User: The target is the DNA translocase FtsK from Vibrio, possibly a single domain of it.

Target sequence: MPNNQESANNEQADSGENDELDSLFGEARAFVIETRRASVAALQRHFKIGYNRADRIMEQLEITGNVSTVGANGGREVLVAPQEAK

Starting nanobody: QVQLQESGGGLVQAGGSLRLSCAASGHTSSVNLMGWFRQAPGKEREFVGAIVLEADVTSYADSVKDRFTISRDNAKNTVYLEMNNLKPEDTAVYYCAAGRLSRAKVSNPKAYSYWGQGTQVTVSS

Folding the sequences together gives this model.
Amino acid sequence: MPNNQESANNEQADSGENDELDSLFGEARAFVIETRRASVAALQRHFKIGYNRADRIMEQLEITGNVSTVGANGGREVLVAPQEAK
Amino acid sequence: QVQLQESGGGLVQAGGSLRLSCAASGHTSSVNLMGWFRQAPGKEREFVGAIVLEADVTSYADSVKDRFTISRDNAKNTVYLEMNNLKPEDTAVYYCAAGRLSRAKVSNPKAYSYWGQGTQVTVSS
């Protein structure tokens, strides 16, 4: 859901909004779909990025329907079959 | 302000194909997300699929995966919904929608600020 209130502060000035995909999003999506590993840690290790950036990318993968929300066991499922990754 | 105009709806036999178009005009730089929704009589509006325009990342409802494809013509600000292997249960008014990415899922109608008027698709057996 769009949030007008959230966009009024310094977080927006420093690109704190989720209104654009991270520049690594495409590669992260391909990685997650190919490896079936939908964890922030896997993104951090593979792309050599910090937790906050990896977490943002994971949130974007969720909102765009590529991974599930966090389940009861703390894990996420990959919702796209490898042939759909094109 | 963004205006959306759907076209391409019609009557088609089961198993057939149809391509819908959604032309966007106005302040189109204000949106980076386009979606398709549908509503059959007596049912709630249902998510069909979406595309994030900059990255061409698509997402689809499970009921249409492998049969429907979203694409775009960047030069014409037009998004397409290619529907293959159509079934009677695909009969609905199809709506194009546009918005900006947010924390809302792209399957959520609240992610979208602009809506077209809809185009009827009827699939006969």

Reply: Every structure and binding outcome here is a computational prediction, and none comes from an experiment.

User: With residues numbered sequentially along each chain, the first round changes the nanobody's valine 52 to alanine and serine 59 to threonine. What happens?

Reply: The pair is strongly disfavored by the calculation. In the starting design, CDR2 residue Val52 rests against the target's Leu21, and Ser59 hydrogen-bonds to the backbone of the target's Thr64. The variant has no reliable docked position. Alanine may leave a hydrophobic gap beside Leu21, but this round cannot separate the two changes.

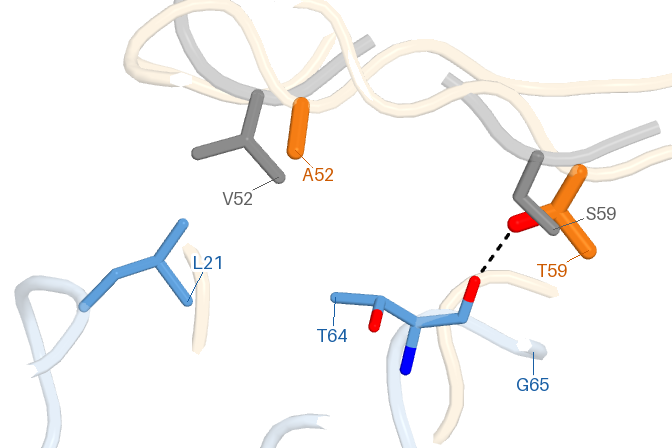
Valine 52 to alanine and serine 59 to threonine near Leu21, Thr64 and Gly65, with old side chains gray, new ones orange and target residues blue. Each close-up shows one of several predicted models, with close polar atoms joined by dashes; the text goes by what most predictions agree on, which may be fewer bonds.

User: What about arginine 103 to asparagine with lysine 110 to glycine, both in CDR3?

Reply: Predicted binding is sharply reduced. Arg103 lies against the target's Glu59 and forms a salt bridge with it, while Lys110 has no lasting target contact. The variant cannot be placed with confidence. Short, neutral asparagine cannot keep that salt bridge, a plausible cause, though glycine may also loosen the loop.

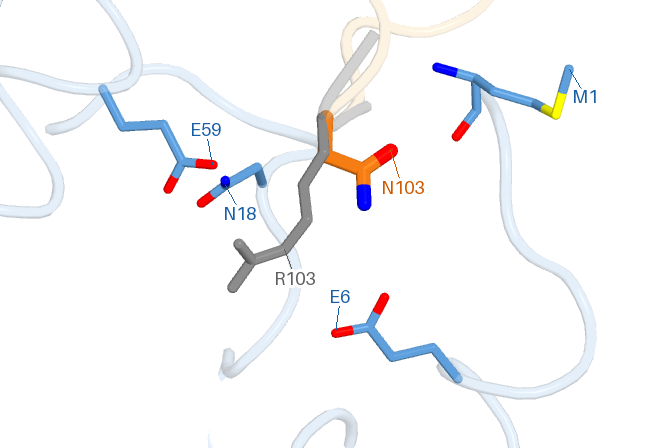
Arginine 103 to asparagine, overlaid on the earlier pose, with target Asn18 and Glu59.

User: And valine 106 to leucine?

Reply: This outperforms the starting design in silico and becomes the baseline. Val106, in CDR3, makes a backbone-to-backbone hydrogen bond with the target's Ile63 and nestles against Ile63 and Thr64. Leucine keeps the hydrogen bond but concentrates its packing on Thr64. The binder's Val57 also gains contact with the target's Leu21 and Thr64, so the longer side chain may help CDR2 settle more snugly.

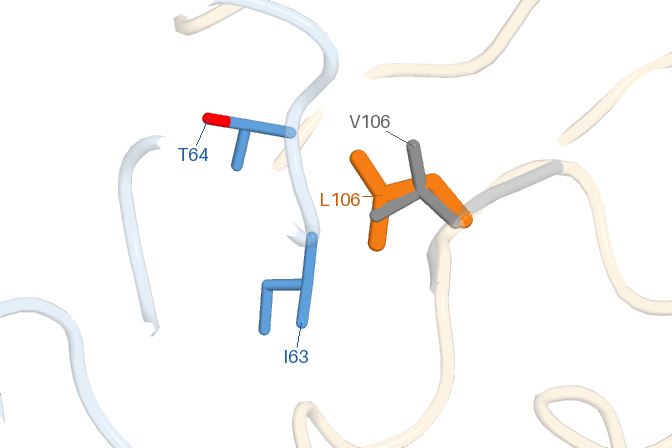
Valine 106 to leucine beside target Ile63 and Thr64.

User: With Leu106 in place, how does leucine 101 to valine fare?

Reply: It is predicted to be severely damaging. Leu101, in CDR3, lies across the target's loop of Asp19, Glu20 and Leu21, and with valine no dependable complex emerges. Valine is also hydrophobic, but it is shorter and branches next to the backbone, so reach and shape probably matter here.

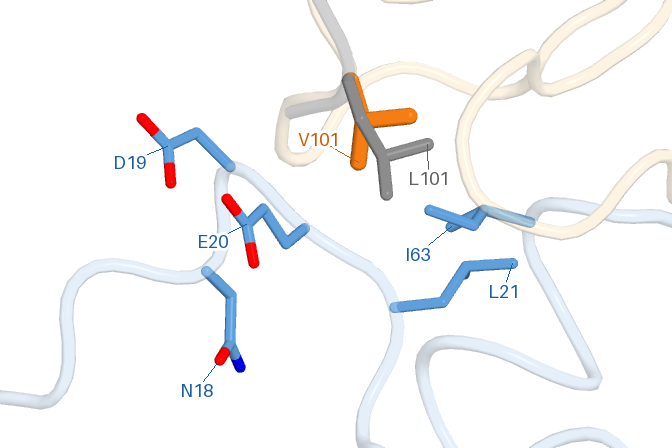
Leucine 101 to valine, overlaid on the earlier pose, with target Asp19, Glu20, Leu21 and Ile63.

User: In CDR2, what comes of glutamate 54 to glutamine with alanine 55 to methionine?

Reply: Predicted binding is improved, and both changes join the baseline. Glu54 puts a negative charge near the target's Glu20. Neutral Gln54 instead sits against Glu20 and Leu21 and hydrogen-bonds to the Leu21 backbone. Ala55 only grazes Leu21, whereas Met55 extends that light contact to the target's Asp22, Ser23, Phe25 and Gly26. Less repulsion, a new hydrogen bond and wider coverage could all contribute.

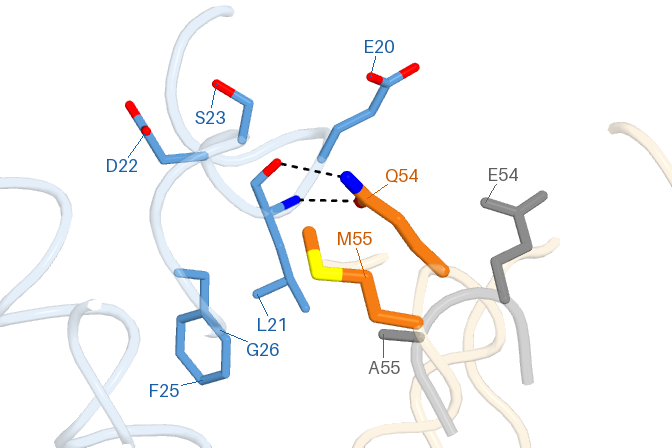
Glutamate 54 to glutamine and alanine 55 to methionine along the target's stretch from Glu20 to Gly26.

User: Next is lysine 105 to proline, with leucine 106 back to valine.

Reply: The pair is predicted to be tolerated, with no clear gain, so the baseline stays. Lys105 brushes the target's Glu62 and Ile63, and proline brushes only Ile63. Val106 keeps the backbone hydrogen bond and again leans on both Ile63 and Thr64, while the binder's Leu101 gains contact with Ile63. The lysine seems dispensable in this combination, though the changes could offset each other.

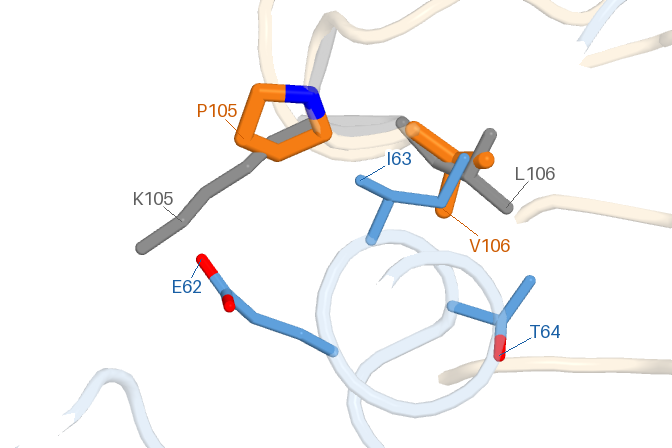
Lysine 105 to proline and leucine 106 to valine beside target Glu62, Ile63 and Thr64.

User: How about arginine 100 to asparagine with leucine 101 to glutamate?

Reply: This underperforms in silico by a wide margin. In the baseline, Arg100 lightly touches the target's Asp19 and Glu20, and Leu101 covers the same loop. The variant's placement is uncertain. Removing a positive charge and adding a negative one beside acidic residues probably causes repulsion, on top of losing the leucine.

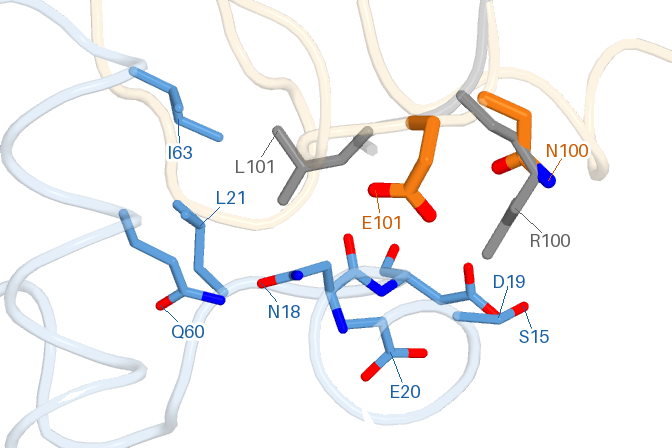
Arginine 100 to asparagine and leucine 101 to glutamate, overlaid on the earlier pose, near target Asp19, Glu20 and Leu21.

User: And asparagine 32 to serine with leucine 101 to tyrosine?

Reply: The combination is computed to be highly unfavorable. Asn32, in CDR1, hydrogen-bonds to the backbone of the target's Asp19, which Leu101 also contacts. No trustworthy arrangement is found for the variant. Serine may be too short for that bond, or tyrosine too bulky for the leucine's place, or both.

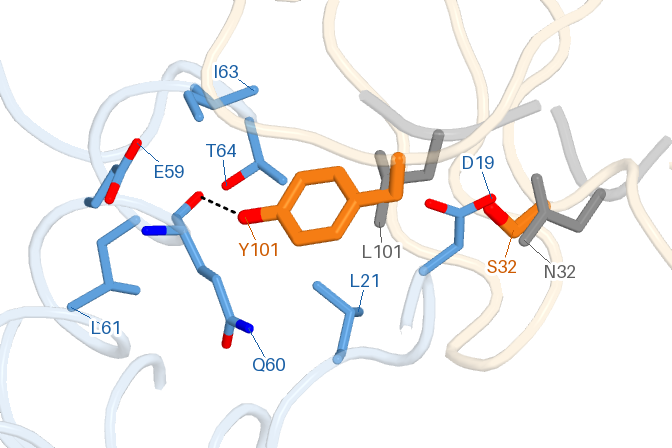
Asparagine 32 to serine and leucine 101 to tyrosine, with target Asp19, Leu21, Gln60 and Ile63.

User: What does methionine 55 to glutamine with leucine 101 to asparagine do?

Reply: Predicted binding is greatly reduced. Met55 skims the target from Leu21 to Gly26, and Leu101 meets Leu21 too. With polar amides at both positions, the binder finds no convincing position. Losing hydrophobic cover around Leu21 is a reasonable explanation, though each change's share is unknown.

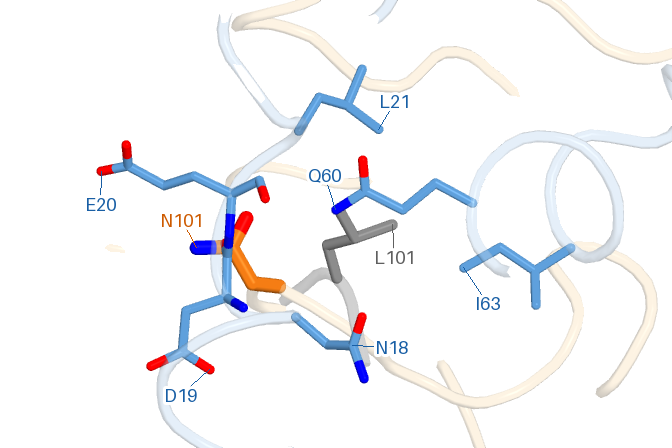
Leucine 101 to asparagine, overlaid on the earlier pose, near target Asp19, Glu20 and Leu21.

User: What about serine 59 to asparagine with leucine 106 to tyrosine?

Reply: The calculation heavily disfavors it. Both original residues meet the target's Thr64, Ser59 through a hydrogen bond and Leu106 through packing. The variant gives no credible complex to inspect. Enlarging both side chains may crowd this spot, although either change could be responsible.

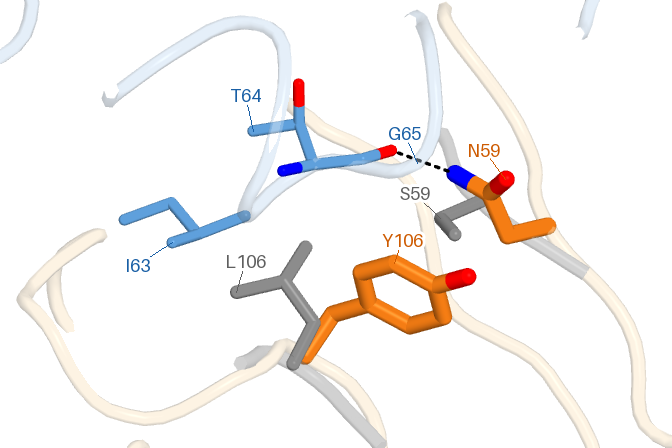
Serine 59 to asparagine and leucine 106 to tyrosine beside target Ile63, Thr64 and Gly65.

User: And serine 59 to threonine on its own?

Reply: Predicted binding is essentially unchanged, and the baseline keeps serine. Threonine also has a hydroxyl and preserves the hydrogen bond to the target's Thr64 backbone. Elsewhere, the binder's Met55 closes in on Leu21 while its Arg103 loses a contact with Asn18. This points to valine 52 to alanine as the likelier cause of the first round's loss, although the baseline has since changed.

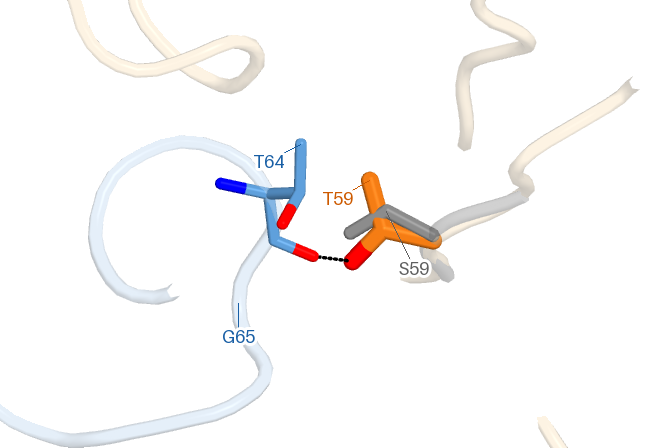
Serine 59 to threonine beside target Thr64 and Gly65.

User: How does leucine 101 to methionine compare?

Reply: It is predicted to be tolerated, about level with the baseline, and is not carried forward. Methionine keeps leucine's contacts with the target's Asp19 and Leu21 but gives up Glu20. The binder's Arg100 gains a salt bridge with Glu20, and Met55 settles against Leu21. Set beside the valine result, this suggests that position 101 needs a hydrophobic side chain with enough reach.

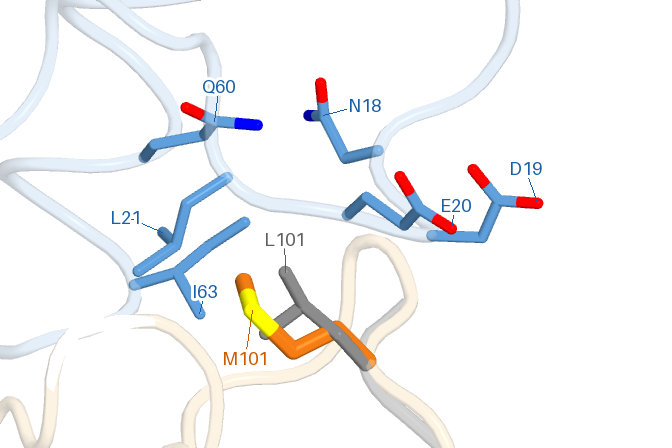
Leucine 101 to methionine near target Asp19, Glu20, Leu21 and Ile63.

User: What happens with serine 102 to tyrosine and lysine 105 to arginine?

Reply: Together they are predicted to be very damaging. Both CDR3 residues make only glancing contact in the baseline, Ser102 with the target's Asn18 and Ile63, and Lys105 with Glu62 and Ile63. The variant does not dock reliably. Those light contacts explain little. Arginine keeps the charge, so a poorly fitting tyrosine ring is one untested possibility.

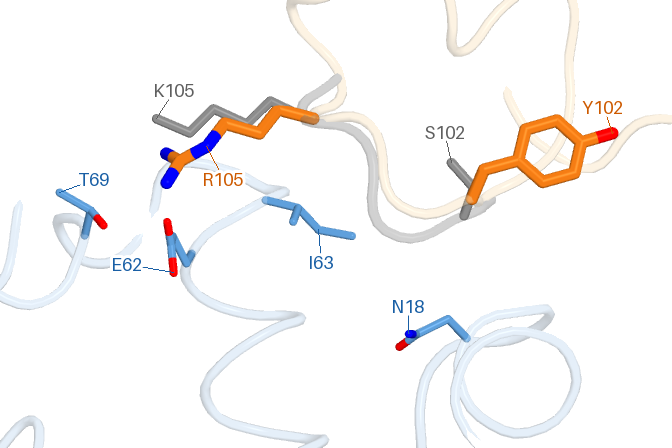
Serine 102 to tyrosine and lysine 105 to arginine, overlaid on the earlier pose, with target Asn18, Glu62 and Ile63.

User: And leucine 101 to glycine?

Reply: It falls far short of the baseline in silico. Glycine removes the whole side chain that covers the target's Asp19, Glu20 and Leu21, and the binding position becomes uncertain. It may also make CDR3 floppier, but the similar loss with valine suggests that missing packing is enough.

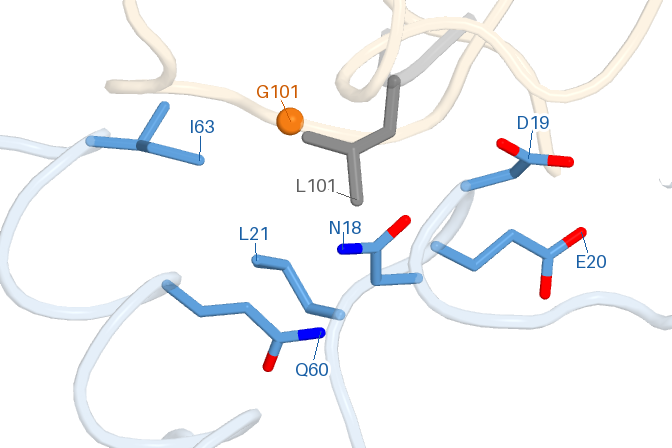
Leucine 101 to glycine near target Asp19, Glu20, Leu21 and Ile63.

User: What about glutamine 54 back to glutamate, with lysine 105 to proline?

Reply: This is computed to be strongly unfavorable. Gln54 hydrogen-bonds to the target's Leu21 backbone and lies against Glu20, while Lys105 is only marginally engaged. No well-defined complex remains. Proline is tolerated alongside Val106, so renewed repulsion from Glu20 is the natural suspect. Still, earlier designs dock with Glu54, and the combination may matter.

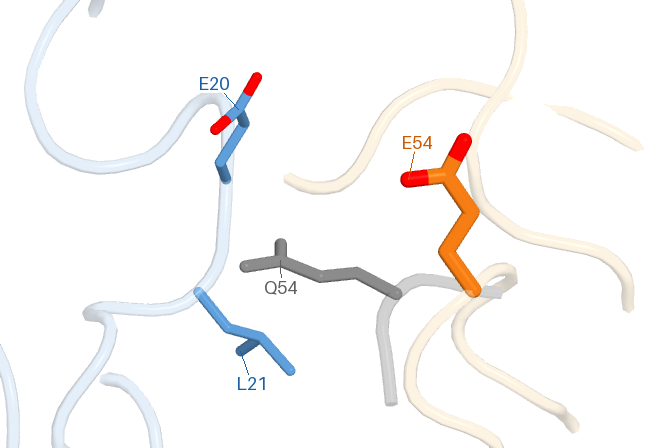
Glutamine 54 to glutamate, overlaid on the earlier pose, beside target Glu20 and Leu21.

User: How does serine 59 to glycine fare?

Reply: Predicted binding is reduced, though less drastically than in the previous round. Glycine loses the hydrogen bond to the target's Thr64 backbone and retains only a faint touch there. The binder's Met55 gains contact with Leu21, which evidently does not compensate. Since serine and threonine perform alike, their hydroxyl is probably what counts.

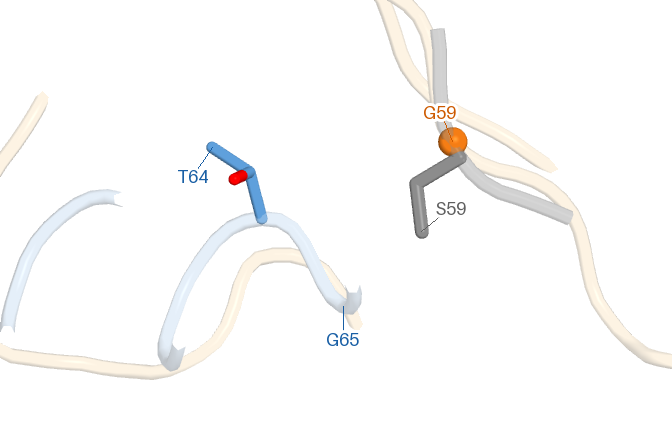
Serine 59 to glycine beside target Thr64 and Gly65.

User: And arginine 103 to serine?

Reply: The change is strongly disfavored by the calculation. In the baseline, Arg103 rests on the target's Asn18 and forms the salt bridge with Glu59. Serine offers neither the length nor the charge, and the variant cannot be positioned reliably. This single change shows that the prediction depends on the arginine, which fits the earlier asparagine result.

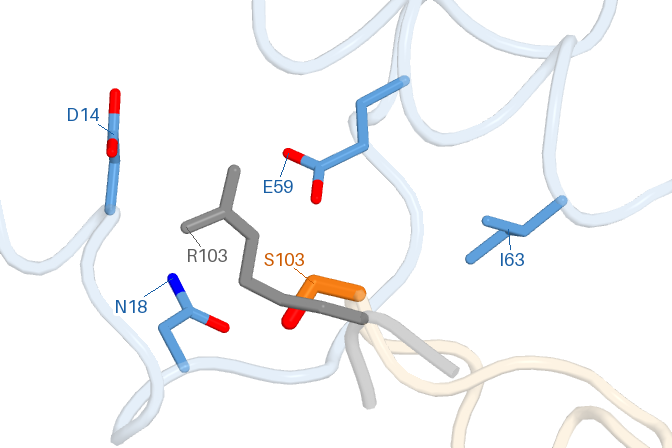
Arginine 103 to serine with target Asp14, Asn18, Glu59 and Ile63.

User: What comes of leucine 53 to phenylalanine with alanine 104 to arginine?

Reply: The pair is predicted to be advantageous and enters the baseline. Position 53, in CDR2, has no persistent target contact with either residue, and position 104, in CDR3, only grazes the target's Ile63 before and after. Elsewhere, the binder's Met55 gains packing against Leu21, and its framework Lys65 against Glu84. The changed residues' own contacts do not explain the gain. Added positive charge may suit this acidic target, or the loops may be better supported, but neither change is tested alone.

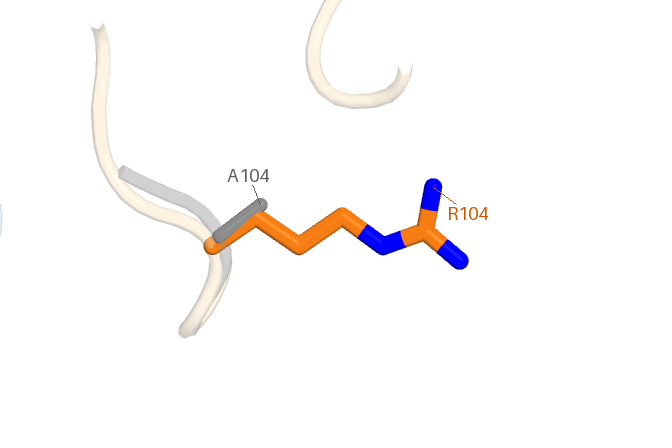
Alanine 104 to arginine, with no target residue near enough to be drawn.

User: And leucine 101 to glycine with leucine 106 to phenylalanine?

Reply: Predicted binding is reduced drastically. Leu101 covers the target's loop from Asp19 to Leu21, and Leu106 lies against Thr64 while bonding to the Ile63 backbone. The variant has no dependable docking. Glycine 101 alone causes a large loss on the previous baseline, so this says little about phenylalanine.

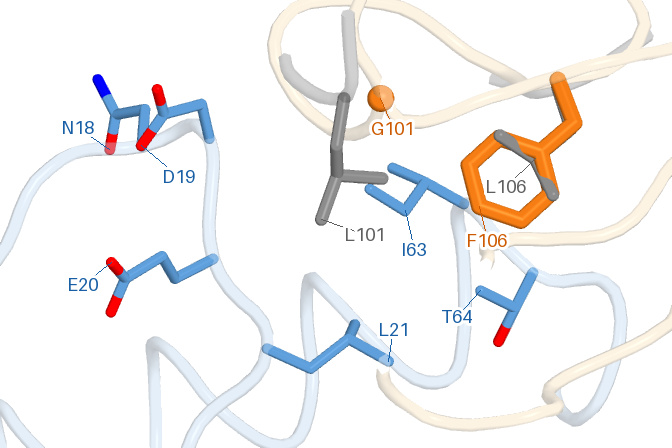
Leucine 101 to glycine and leucine 106 to phenylalanine, overlaid on the earlier pose, with target Asp19, Leu21, Ile63 and Thr64.

User: Which design is best overall?

Reply: The one carrying leucine 53 to phenylalanine, glutamate 54 to glutamine, alanine 55 to methionine, alanine 104 to arginine and valine 106 to leucine. It far outperforms the start in silico, and its interface is predicted with confidence.

Final nanobody: QVQLQESGGGLVQAGGSLRLSCAASGHTSSVNLMGWFRQAPGKEREFVGAIVFQMDVTSYADSVKDRFTISRDNAKNTVYLEMNNLKPEDTAVYYCAAGRLSRRKLSNPKAYSYWGQGTQVTVSS

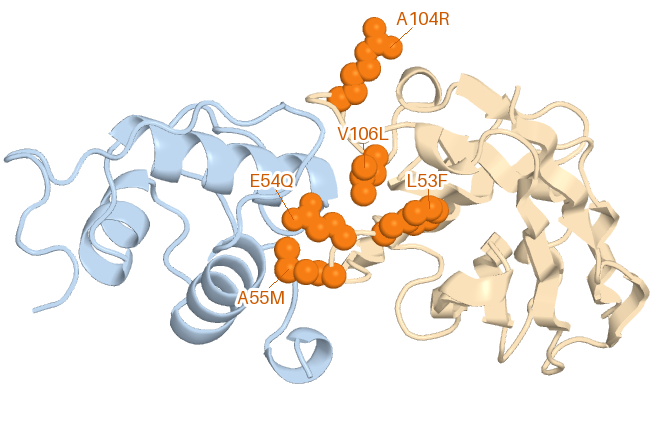
The whole final complex, with the target pale blue, the binder pale orange and the side chains that differ from the start as orange spheres.

User: What does this target want from a binder?

Reply: The predictions favor hydrophobic cover around the target's Leu21, supplied by the binder's Val52, Met55, Val57 and Leu101, with Met55 and Val57 also reaching Phe25. Position 101 needs leucine or methionine among the residues tried. Against the target's Ile63 and Thr64, position 106 suits an aliphatic residue, with leucine preferred in the direct comparison.

They also favor hydrogen bonds to the target's backbone: Asn32 to Asp19, neutral Gln54 to Leu21, serine or threonine 59 to Thr64, and the main chain of residue 106 to Ile63. Positive side chains meet the acidic surface. Arg103 pairing with the target's Glu59 has the best support, while the final model also pairs Arg100 with Asp19 and Lys65 with Glu84. Phe53 and Arg104 are favored together, for unclear reasons.

The predictions argue against shortening residue 101, removing the hydroxyl at 59 or giving up Arg103. With less certainty, because the evidence comes from paired changes, they discourage shrinking Val52, placing acidic residues near the target's Asp19 and Glu20, and putting tyrosine at 101, 102 or 106.